# An antibody against the acidic helices of SH3 domain-binding glutamic acid-rich-like protein 3

A glutamate flanked by a tyrosine and a leucine sits in the middle of this site, a largely helical, acid-rich surface of SH3 domain-binding glutamic acid-rich-like protein 3.

The target sequence is: MSGLRVYSTSVTGSREIKSQQSEVTRILDGKRIQYQLVDISQDNALRDEMRTLAGNPKATPPQIVNGDHYCGDYELFVEAVEQNTLQEFLKLA

The starting binder is an antibody Fv: VH: QVQLQQSGPELEKPGASVKISCKASGYTFTFLIMNWVKQSHGKSLEWIGLIRLEDGETSYNQKFRGKATLTVDKSSSTAYMDLLSLTSEDSAVYFCARSYGKRSRFSYWGSGTPVTVSS VL: DIELTQSPAIMSASPGEKVTMTCSASSSVLRIHWYQQKSGTSPKRWIYDTSNLASGVPGRFSGSGSGNSYSLTISSVEAEDDATYYCQQSDELPATFGSGTKVEIK

Predicted starting complex, target first:
Amino acid sequence: MSGLRVYSTSVTGSREIKSQQSEVTRILDGKRIQYQLVDISQDNALRDEMRTLAGNPKATPPQIVNGDHYCGDYELFVEAVEQNTLQEFLKLA
Amino acid sequence: QVQLQQSGPELEKPGASVKISCKASGYTFTFLIMNWVKQSHGKSLEWIGLIRLEDGETSYNQKFRGKATLTVDKSSSTAYMDLLSLTSEDSAVYFCARSYGKRSRFSYWGSGTPVTVSS
Amino acid sequence: DIELTQSPAIMSASPGEKVTMTCSASSSVLRIHWYQQKSGTSPKRWIYDTSNLASGVPGRFSGSGSGNSYSLTISSVEAEDDATYYCQQSDELPATFGSGTKVEIK
């Protein structure tokens, strides 16, 4: 199985974060791509893990990783969808 | 491929108003933001403001409040900018530019709409 | 508003030369984005989040910096690099741009 994970938060006042993480999961679900949601609101260690993987101490959800490989943020995900390069982006091919 | 198609060149008299359009085509995302940028004679770039296509939420550069009005037609994925009370200082090329957030880089740019204000 | 000052305003280079341009911010920012604009065209996203090349940008381009001081470097210029390069901050609204560095290739 792929190690595909989407870092998200179930607790946020940001309409931007809510909308972006929902679009990521909706697209992955629609394409029948398996992934694990990681809810960073559960533990500050998860937020720190996300930020370390992203190489950005101020990174916010959504962040996409596969195993030890950082795939990207919302903008890069959307770009991969628009360019029809999602499999490469997710490290599934 | 994502495309931002802007309306054509405008030639107007001082005091007139003009409405320019920017139609987004290709894949559309819920949190799509259209930004507008003024470029005076091929030089400085000035951010005018933004509008979210889903619900019409706007944010303006204070410098352009009263000059520019941003609207959207969600059904056609088209953003509009009205420029009011035109003067020669409004002569410029106006770009629309797409972003995925209010505080973000601009991922795609329209071809630009030249506006010339002459007496 | 965060003011971005680009230097130099214009530079000339011969093919194969290394060029570096700077973008100085009036307040510390987390990152700077760069756009390439050729005469008569719209800007194109070139470098985002300080150091990441946009899709299709040649590897001879690089970006670096932090805080108040950022740069774009072309390791070995080519004729197609003849353009104006703009920096942009996205830390605060209004978004602001530098005044541009025009690179002329001889």

Binder residues carry H: or L: for the heavy or light chain and are numbered sequentially along each; target residues have no prefix. Every structure here is modeled, and every verdict on binding is a prediction from that model, with nothing measured.

## The light chain rim

L:S55, in CDR-L2, has no stable contact with the target. Is L:S55T a substitution I'd regret ordering? Not really; predicted binding is unchanged. Threonine only grazes Q83, probably too lightly to matter, while H:E54 replaces H:E57 in a salt bridge with R15. The starting design remains the best so far.

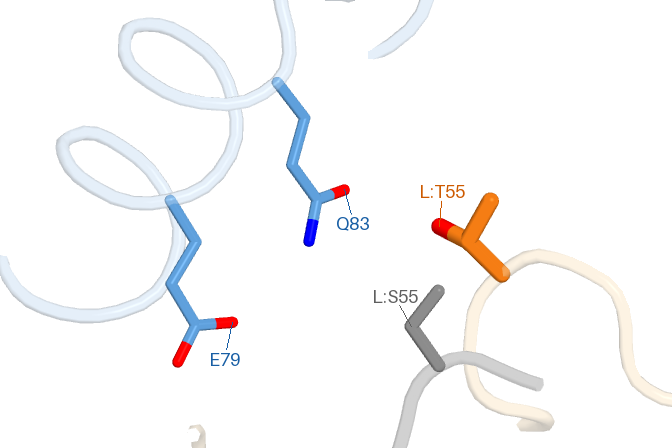
L:S55T near Q83 and E79, with the old side chain in gray, the new one in orange and target residues in blue. Only one of the repeated predictions is pictured each time, with dashes for its possible hydrogen bonds; the discussion ignores those that don't recur across predictions.

## CDR-H3 and the acidic helix

Consider H:Y100R. The tyrosine lies against Y74, E75 and V78, hydrogen-bonds to E82 and makes a backbone hydrogen bond with Q20. Does arginine raise, lower or preserve binding? It lowers predicted binding sharply, and the model finds no reliable pose. Despite the surrounding acids, a charge may be unwelcome beside Y74 and V78.

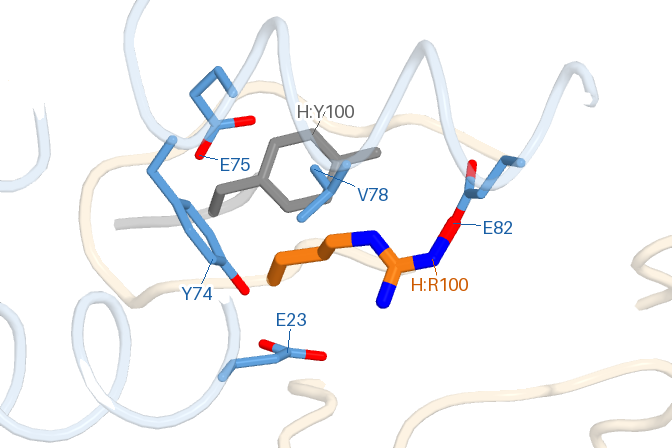
H:Y100R with target residues E23, Y74, E75, V78 and E82.

Is H:Y100I, replacing the same tyrosine, predicted to strengthen or weaken binding? Neither; it stays about the same, so tyrosine remains. Isoleucine still rests on Y74, E75 and V78, but the hydrogen bonds go, and L:L30 leaves K58. The ring and its hydroxyl appear dispensable.

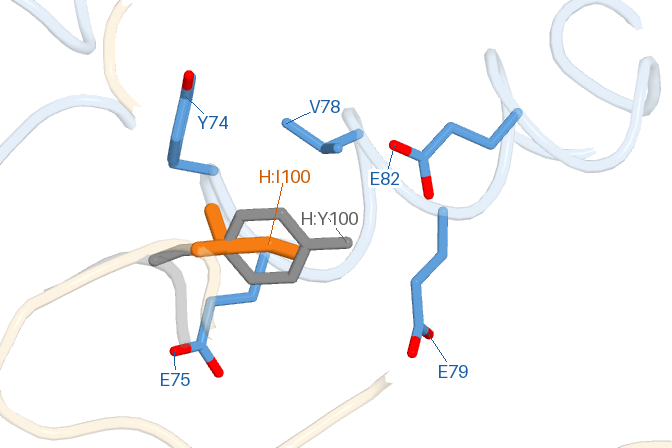
H:Y100I beside Y74, E75, V78 and E82.

H:R105 forms salt bridges with D73 and E75 and leans against the latter. Is the antibody a worse binder after H:R105P than the best design so far? Yes, it is predicted to bind worse. Proline touches E75 but cannot pair with its charge, and may also constrain the loop. The pose shifts, breaking the H:D55 bridge to R15. New contacts, H:Q1 with Q83, L:Y48 with E75 and L:S55 with E79, evidently don't compensate.

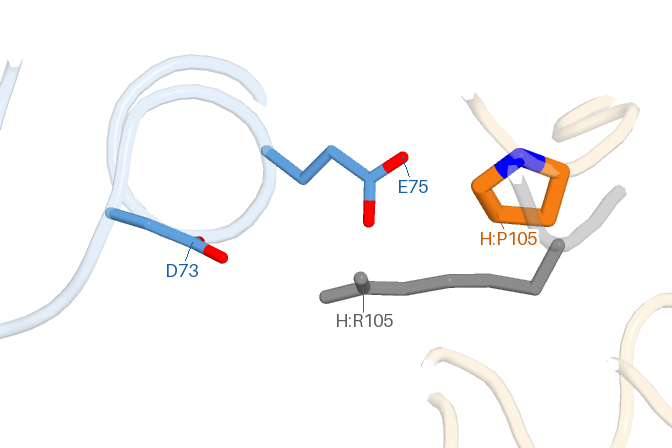
H:R105P next to D73 and E75.

Does H:R105Y, trading that salt-bridging arginine for a polar ring, make a better binder? No, the model predicts a worse one. Tyrosine sits against E75 and hydrogen-bonds to E79, and H:S104 also meets E75. Neutral contacts seem a poor exchange for a positive charge between acids.

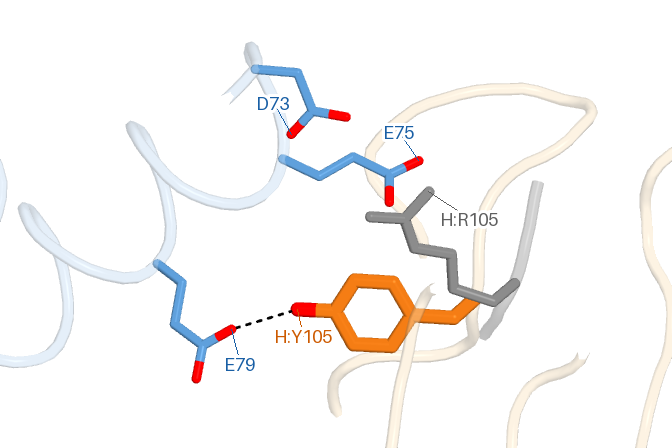
H:R105Y with D73, E75 and E79.

Would I regret ordering H:Y100K, which replaces the tyrosine lying on Y74, E75 and V78? Probably; predicted binding gets far worse. As with arginine, no trustworthy pose emerges, so there are no contacts to interpret. Together, these rounds suggest that an acidic surface does not accept a positive charge just anywhere.

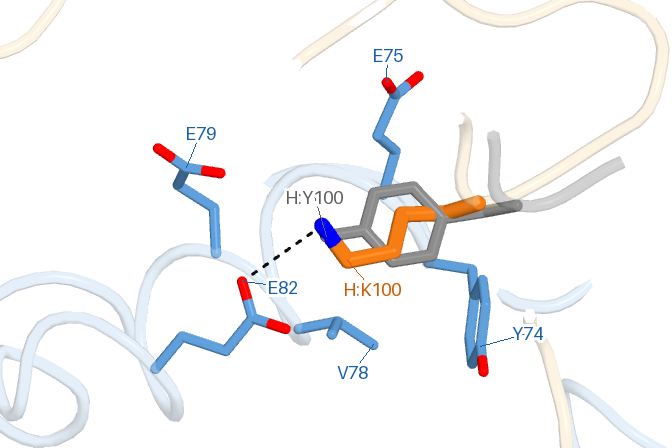
H:Y100K among Y74, E75, V78, E79 and E82.

Consider H:Y27S/H:R105S. H:Y27, in CDR-H1, only skims I27, V81 and E82, while H:R105 bridges D73 and E75. Does the pair raise, lower or preserve binding? It lowers it in the model. H:S27 just reaches E82, and H:S105 makes side-chain and backbone hydrogen bonds with E75. The lost salt bridges are the likely cost, though this round cannot separate the substitutions.

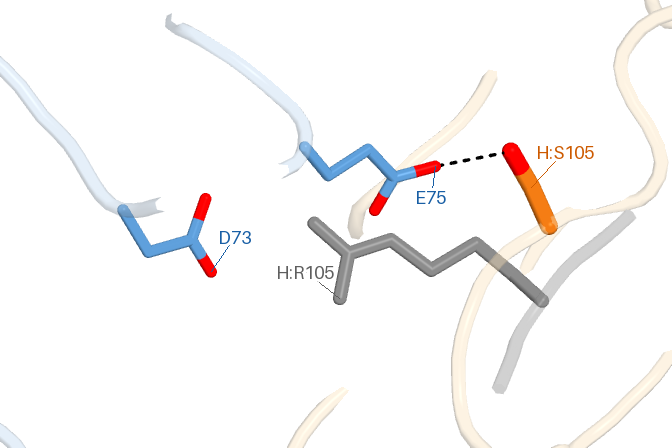
The H:R105S substitution beside D73 and E75.

## The light chain framework

L:Y48 is a framework residue, yet it rests on the target's L76. Is L:Y48M predicted to strengthen or weaken binding? To weaken it. Methionine finds no lasting contact, and L:L30 comes away from K58. A flexible chain probably covers the leucine less well than a broad, rigid ring.

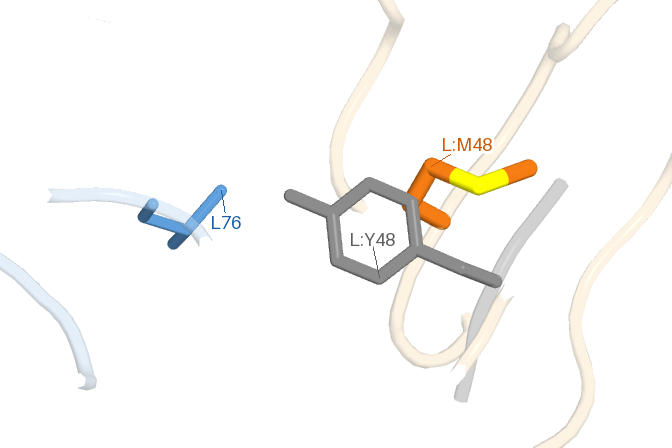
L:Y48M with the target's L76.

Is the binder worse after L:Y48L, another replacement for the ring on L76? Yes, modeled binding falls below the best design so far. Leucine misses L76 and merely brushes E79, while H:R105 loses its packing against E75. Hydrophobicity alone seems insufficient without tyrosine's shape and reach, so L:Y48 stays.

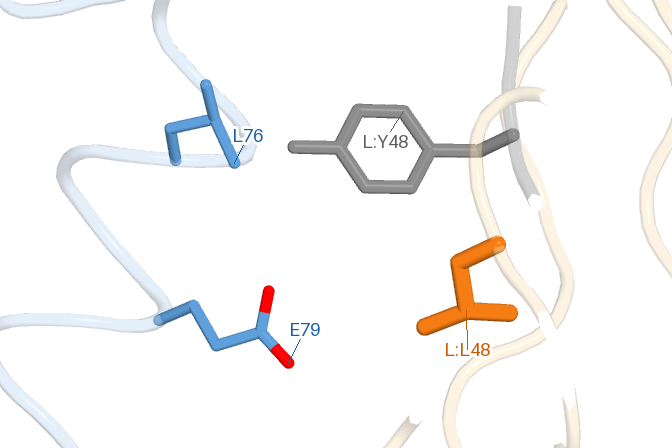
L:Y48L near target residues L76 and E79.

## Across the heavy chain loops

H:S107, in CDR-H3, makes only glancing contact with E75. Does H:S107V make a better binder? No, it is predicted to be no different. Valine grazes E79, and the H:Y100 backbone bond to Q20 disappears. Swapping one marginal contact for another apparently achieves little.

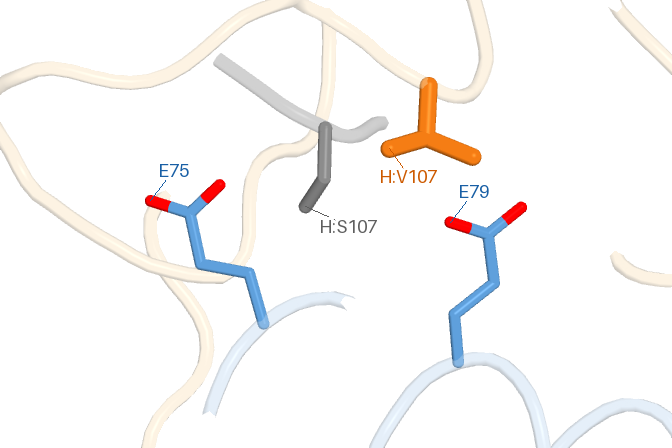
H:S107V alongside E75 and E79.

In CDR-H2, H:D55 forms a salt bridge with R15. Is H:D55V an order I'd regret? Not really; computed binding holds level. Valine has no steady partner, the H:E57 bridge to R15 goes, and so does the H:T30 backbone bond to E23. However, H:R52 no longer sits near the like-charged R15, which may offset those losses. The starting design still stands.

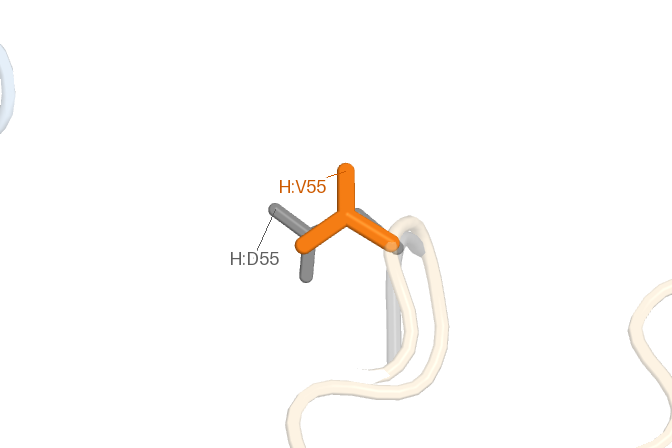
H:D55V, with the old binder laid onto the new pose and no target residue close enough to draw.

Consider H:M34I/H:Y100G. H:M34, in CDR-H1, has no regular target contact, whereas H:Y100 covers Y74, E75 and V78 and bonds to Q20 and E82. Does the pair raise, lower or preserve binding? It raises predicted binding, and both substitutions carry forward.

H:I34 stays off the target, and glycine retains only the backbone bond to Q20. H:F31 now meets Q20 and H:S107 hydrogen-bonds to E75, while H:E57 loses R15. Removing the ring may let the loops settle closer, or isoleucine may adjust their support from within; neither can be credited alone.

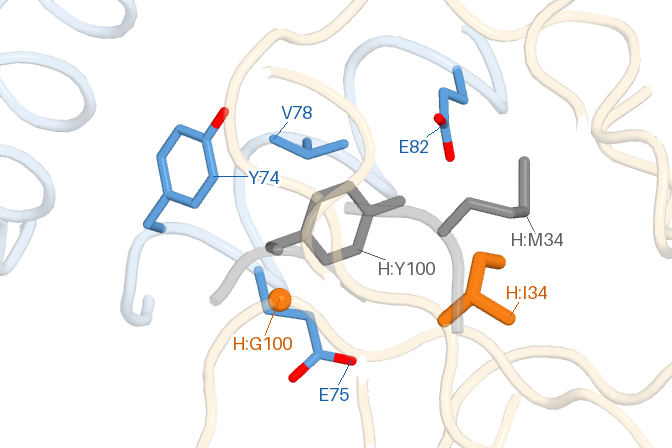
H:M34I/H:Y100G with Y74, E75, V78 and E82.

The new H:G100 offers just its backbone bond to Q20. Is H:G100D predicted to strengthen or weaken binding? It is predicted to weaken it, so glycine stays. Aspartate keeps that bond, adds a backbone bond to E75 and presses against Y74 and E75, but puts negative charge beside the glutamate. H:R105's packing and H:S107's hydrogen bond there both vanish. Repulsion is a plausible cause, and charges of either sign have now fared badly at this position.

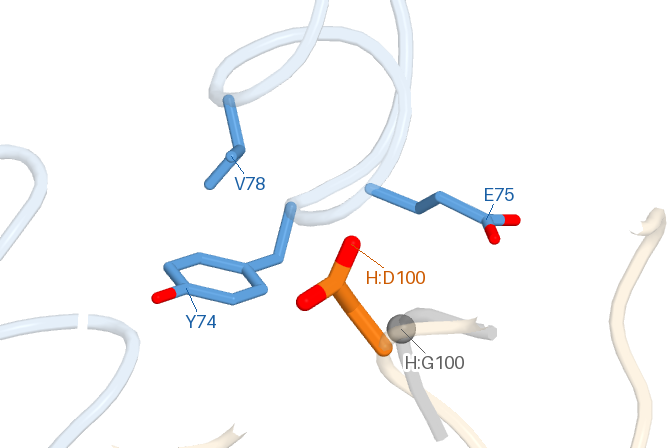
H:G100D beside Y74, E75 and V78.

## CDR-L1 and the loop around K58

L:V29 makes no consistent contact with the target. Is the binder worse after L:V29D than the best design so far? No, it is predicted to bind better, and the substitution is kept. Aspartate only just reaches K58. L:R31 gains contact with N56, while L:L30 leaves P57 and H:F31 leaves Q20. Attraction to the lysine or a rearranged loop could help, but such slight contact doesn't settle the reason.

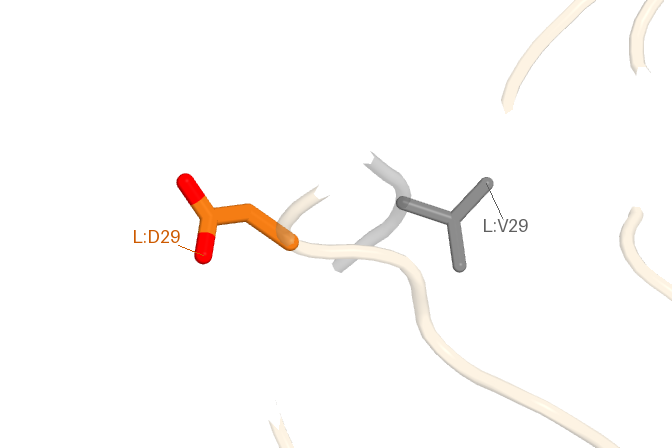
L:V29D, with the old binder overlaid on the new pose and no target residue near enough to show.

Its neighbor L:L30 now lacks a steady partner. Does L:L30P make a better binder? No, the prediction is about the same, and leucine is retained. Proline doesn't engage the target either, which probably explains the tolerance, although L:D91 comes to rest against K58.

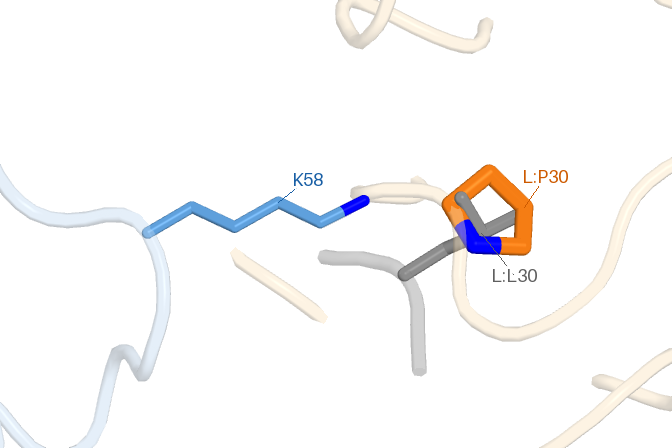
L:L30P shown with K58.

## CDR-H3 and CDR-H1 along the helices

In the best design so far, H:S107 hydrogen-bonds to E75. Would I regret ordering H:S107A? No, it improves predicted binding and carries forward. Alanine nestles against E79, H:G100 adds a backbone bond to E75, and H:R105 reaches L76. H:Y108 switches its hydrogen bond from Q83 to E82, while L:R45 loses a bridge to E75.

A small methyl group may let the whole loop seat better. Valine brought no predicted gain here, but it was tried with H:Y100 still present, so size may not be the only difference.

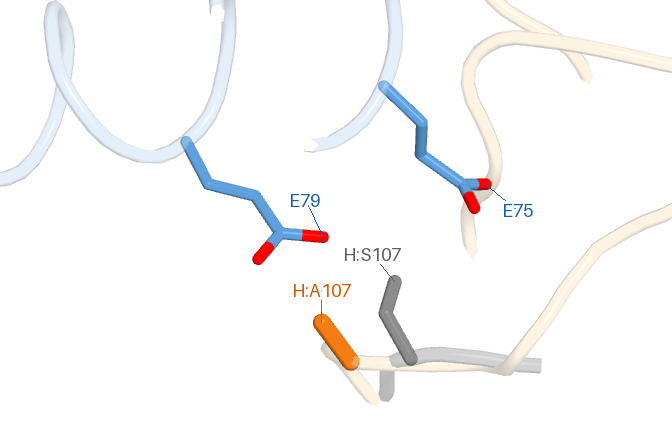
H:S107A with E75 and E79.

Consider H:R105F. The arginine now bridges D73 and E75, makes a backbone bond with E75 and touches L76. Does phenylalanine raise, lower or preserve binding? It greatly lowers modeled binding, so arginine stays. The ring keeps only packing against E75, and L:D49 ends up near the like-charged D73. The arginine may both attract the target's acids and screen them from the binder's own.

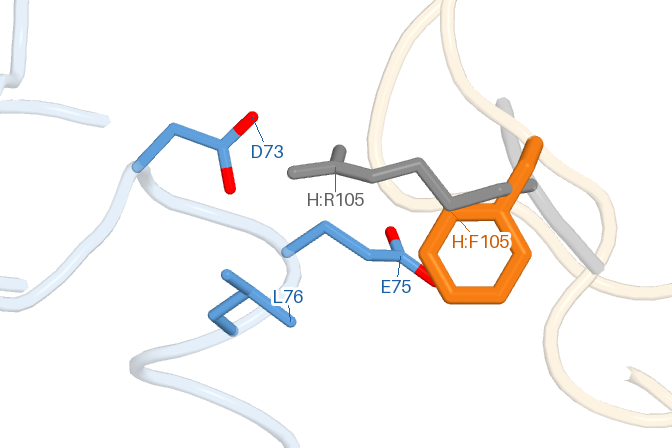
H:R105F near target residues D73, E75 and L76.

H:F29, in CDR-H1, spreads across E23, I27, V78, V81 and E82. Is H:F29S predicted to strengthen or weaken binding? Neither; predicted binding stays about level, and phenylalanine remains. Serine hydrogen-bonds to E23 and Y74 and still touches V78, while H:Y108 gains a bond to Q83. Polar contacts at the patch's edge seem to make up for the lost packing.

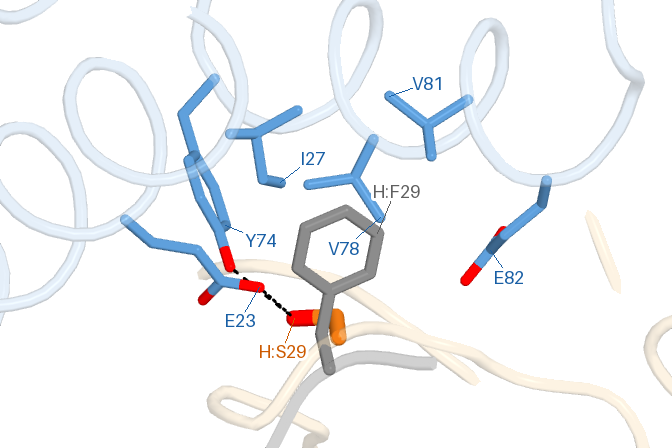
H:F29S amid E23, I27, Y74, V78, V81 and E82.

## The whole interface

The best design overall carries H:M34I/H:Y100G/H:S107A/L:V29D. It has a confidently modeled interface and is predicted to bind far better than the start.

Its sequence is: VH: QVQLQQSGPELEKPGASVKISCKASGYTFTFLIINWVKQSHGKSLEWIGLIRLEDGETSYNQKFRGKATLTVDKSSSTAYMDLLSLTSEDSAVYFCARSGGKRSRFAYWGSGTPVTVSS VL: DIELTQSPAIMSASPGEKVTMTCSASSSDLRIHWYQQKSGTSPKRWIYDTSNLASGVPGRFSGSGSGNSYSLTISSVEAEDDATYYCQQSDELPATFGSGTKVEIK

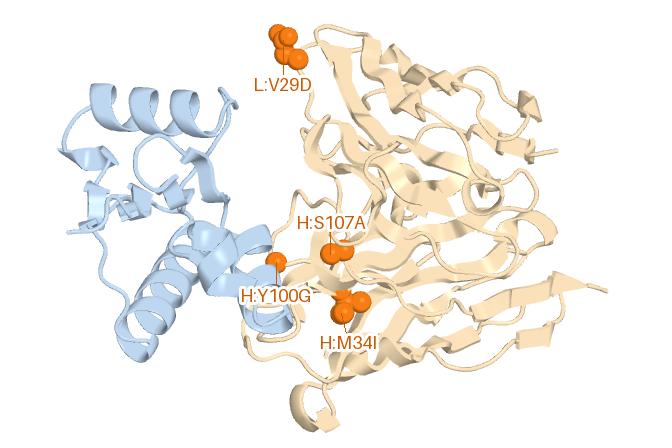
The final complex, with the target in pale blue, the binder in pale orange and side chains that differ from the start as orange spheres.

The predictions most clearly favor arginine at H:105, paired with D73 and E75, and tyrosine at L:48, covering L76. Every replacement tried at either position lowers predicted binding. Salt bridges from H:R98 to E82, L:R45 to E79 and L:D91 to K58 surround this core, though no round tests them directly.

Beside the arginine, the models favor small side chains: glycine at H:100, introduced together with isoleucine at H:34, and alanine at H:107. They also prefer aspartate at L:29, near K58. There is more freedom at H:29, where either a packing ring or a hydrogen-bonding serine serves, and at H:55, L:30 and L:55. The things to avoid are a neutral residue at H:105, a nonaromatic stand-in at L:48, and a charge at H:100, especially a positive one, however inviting the nearby acids look.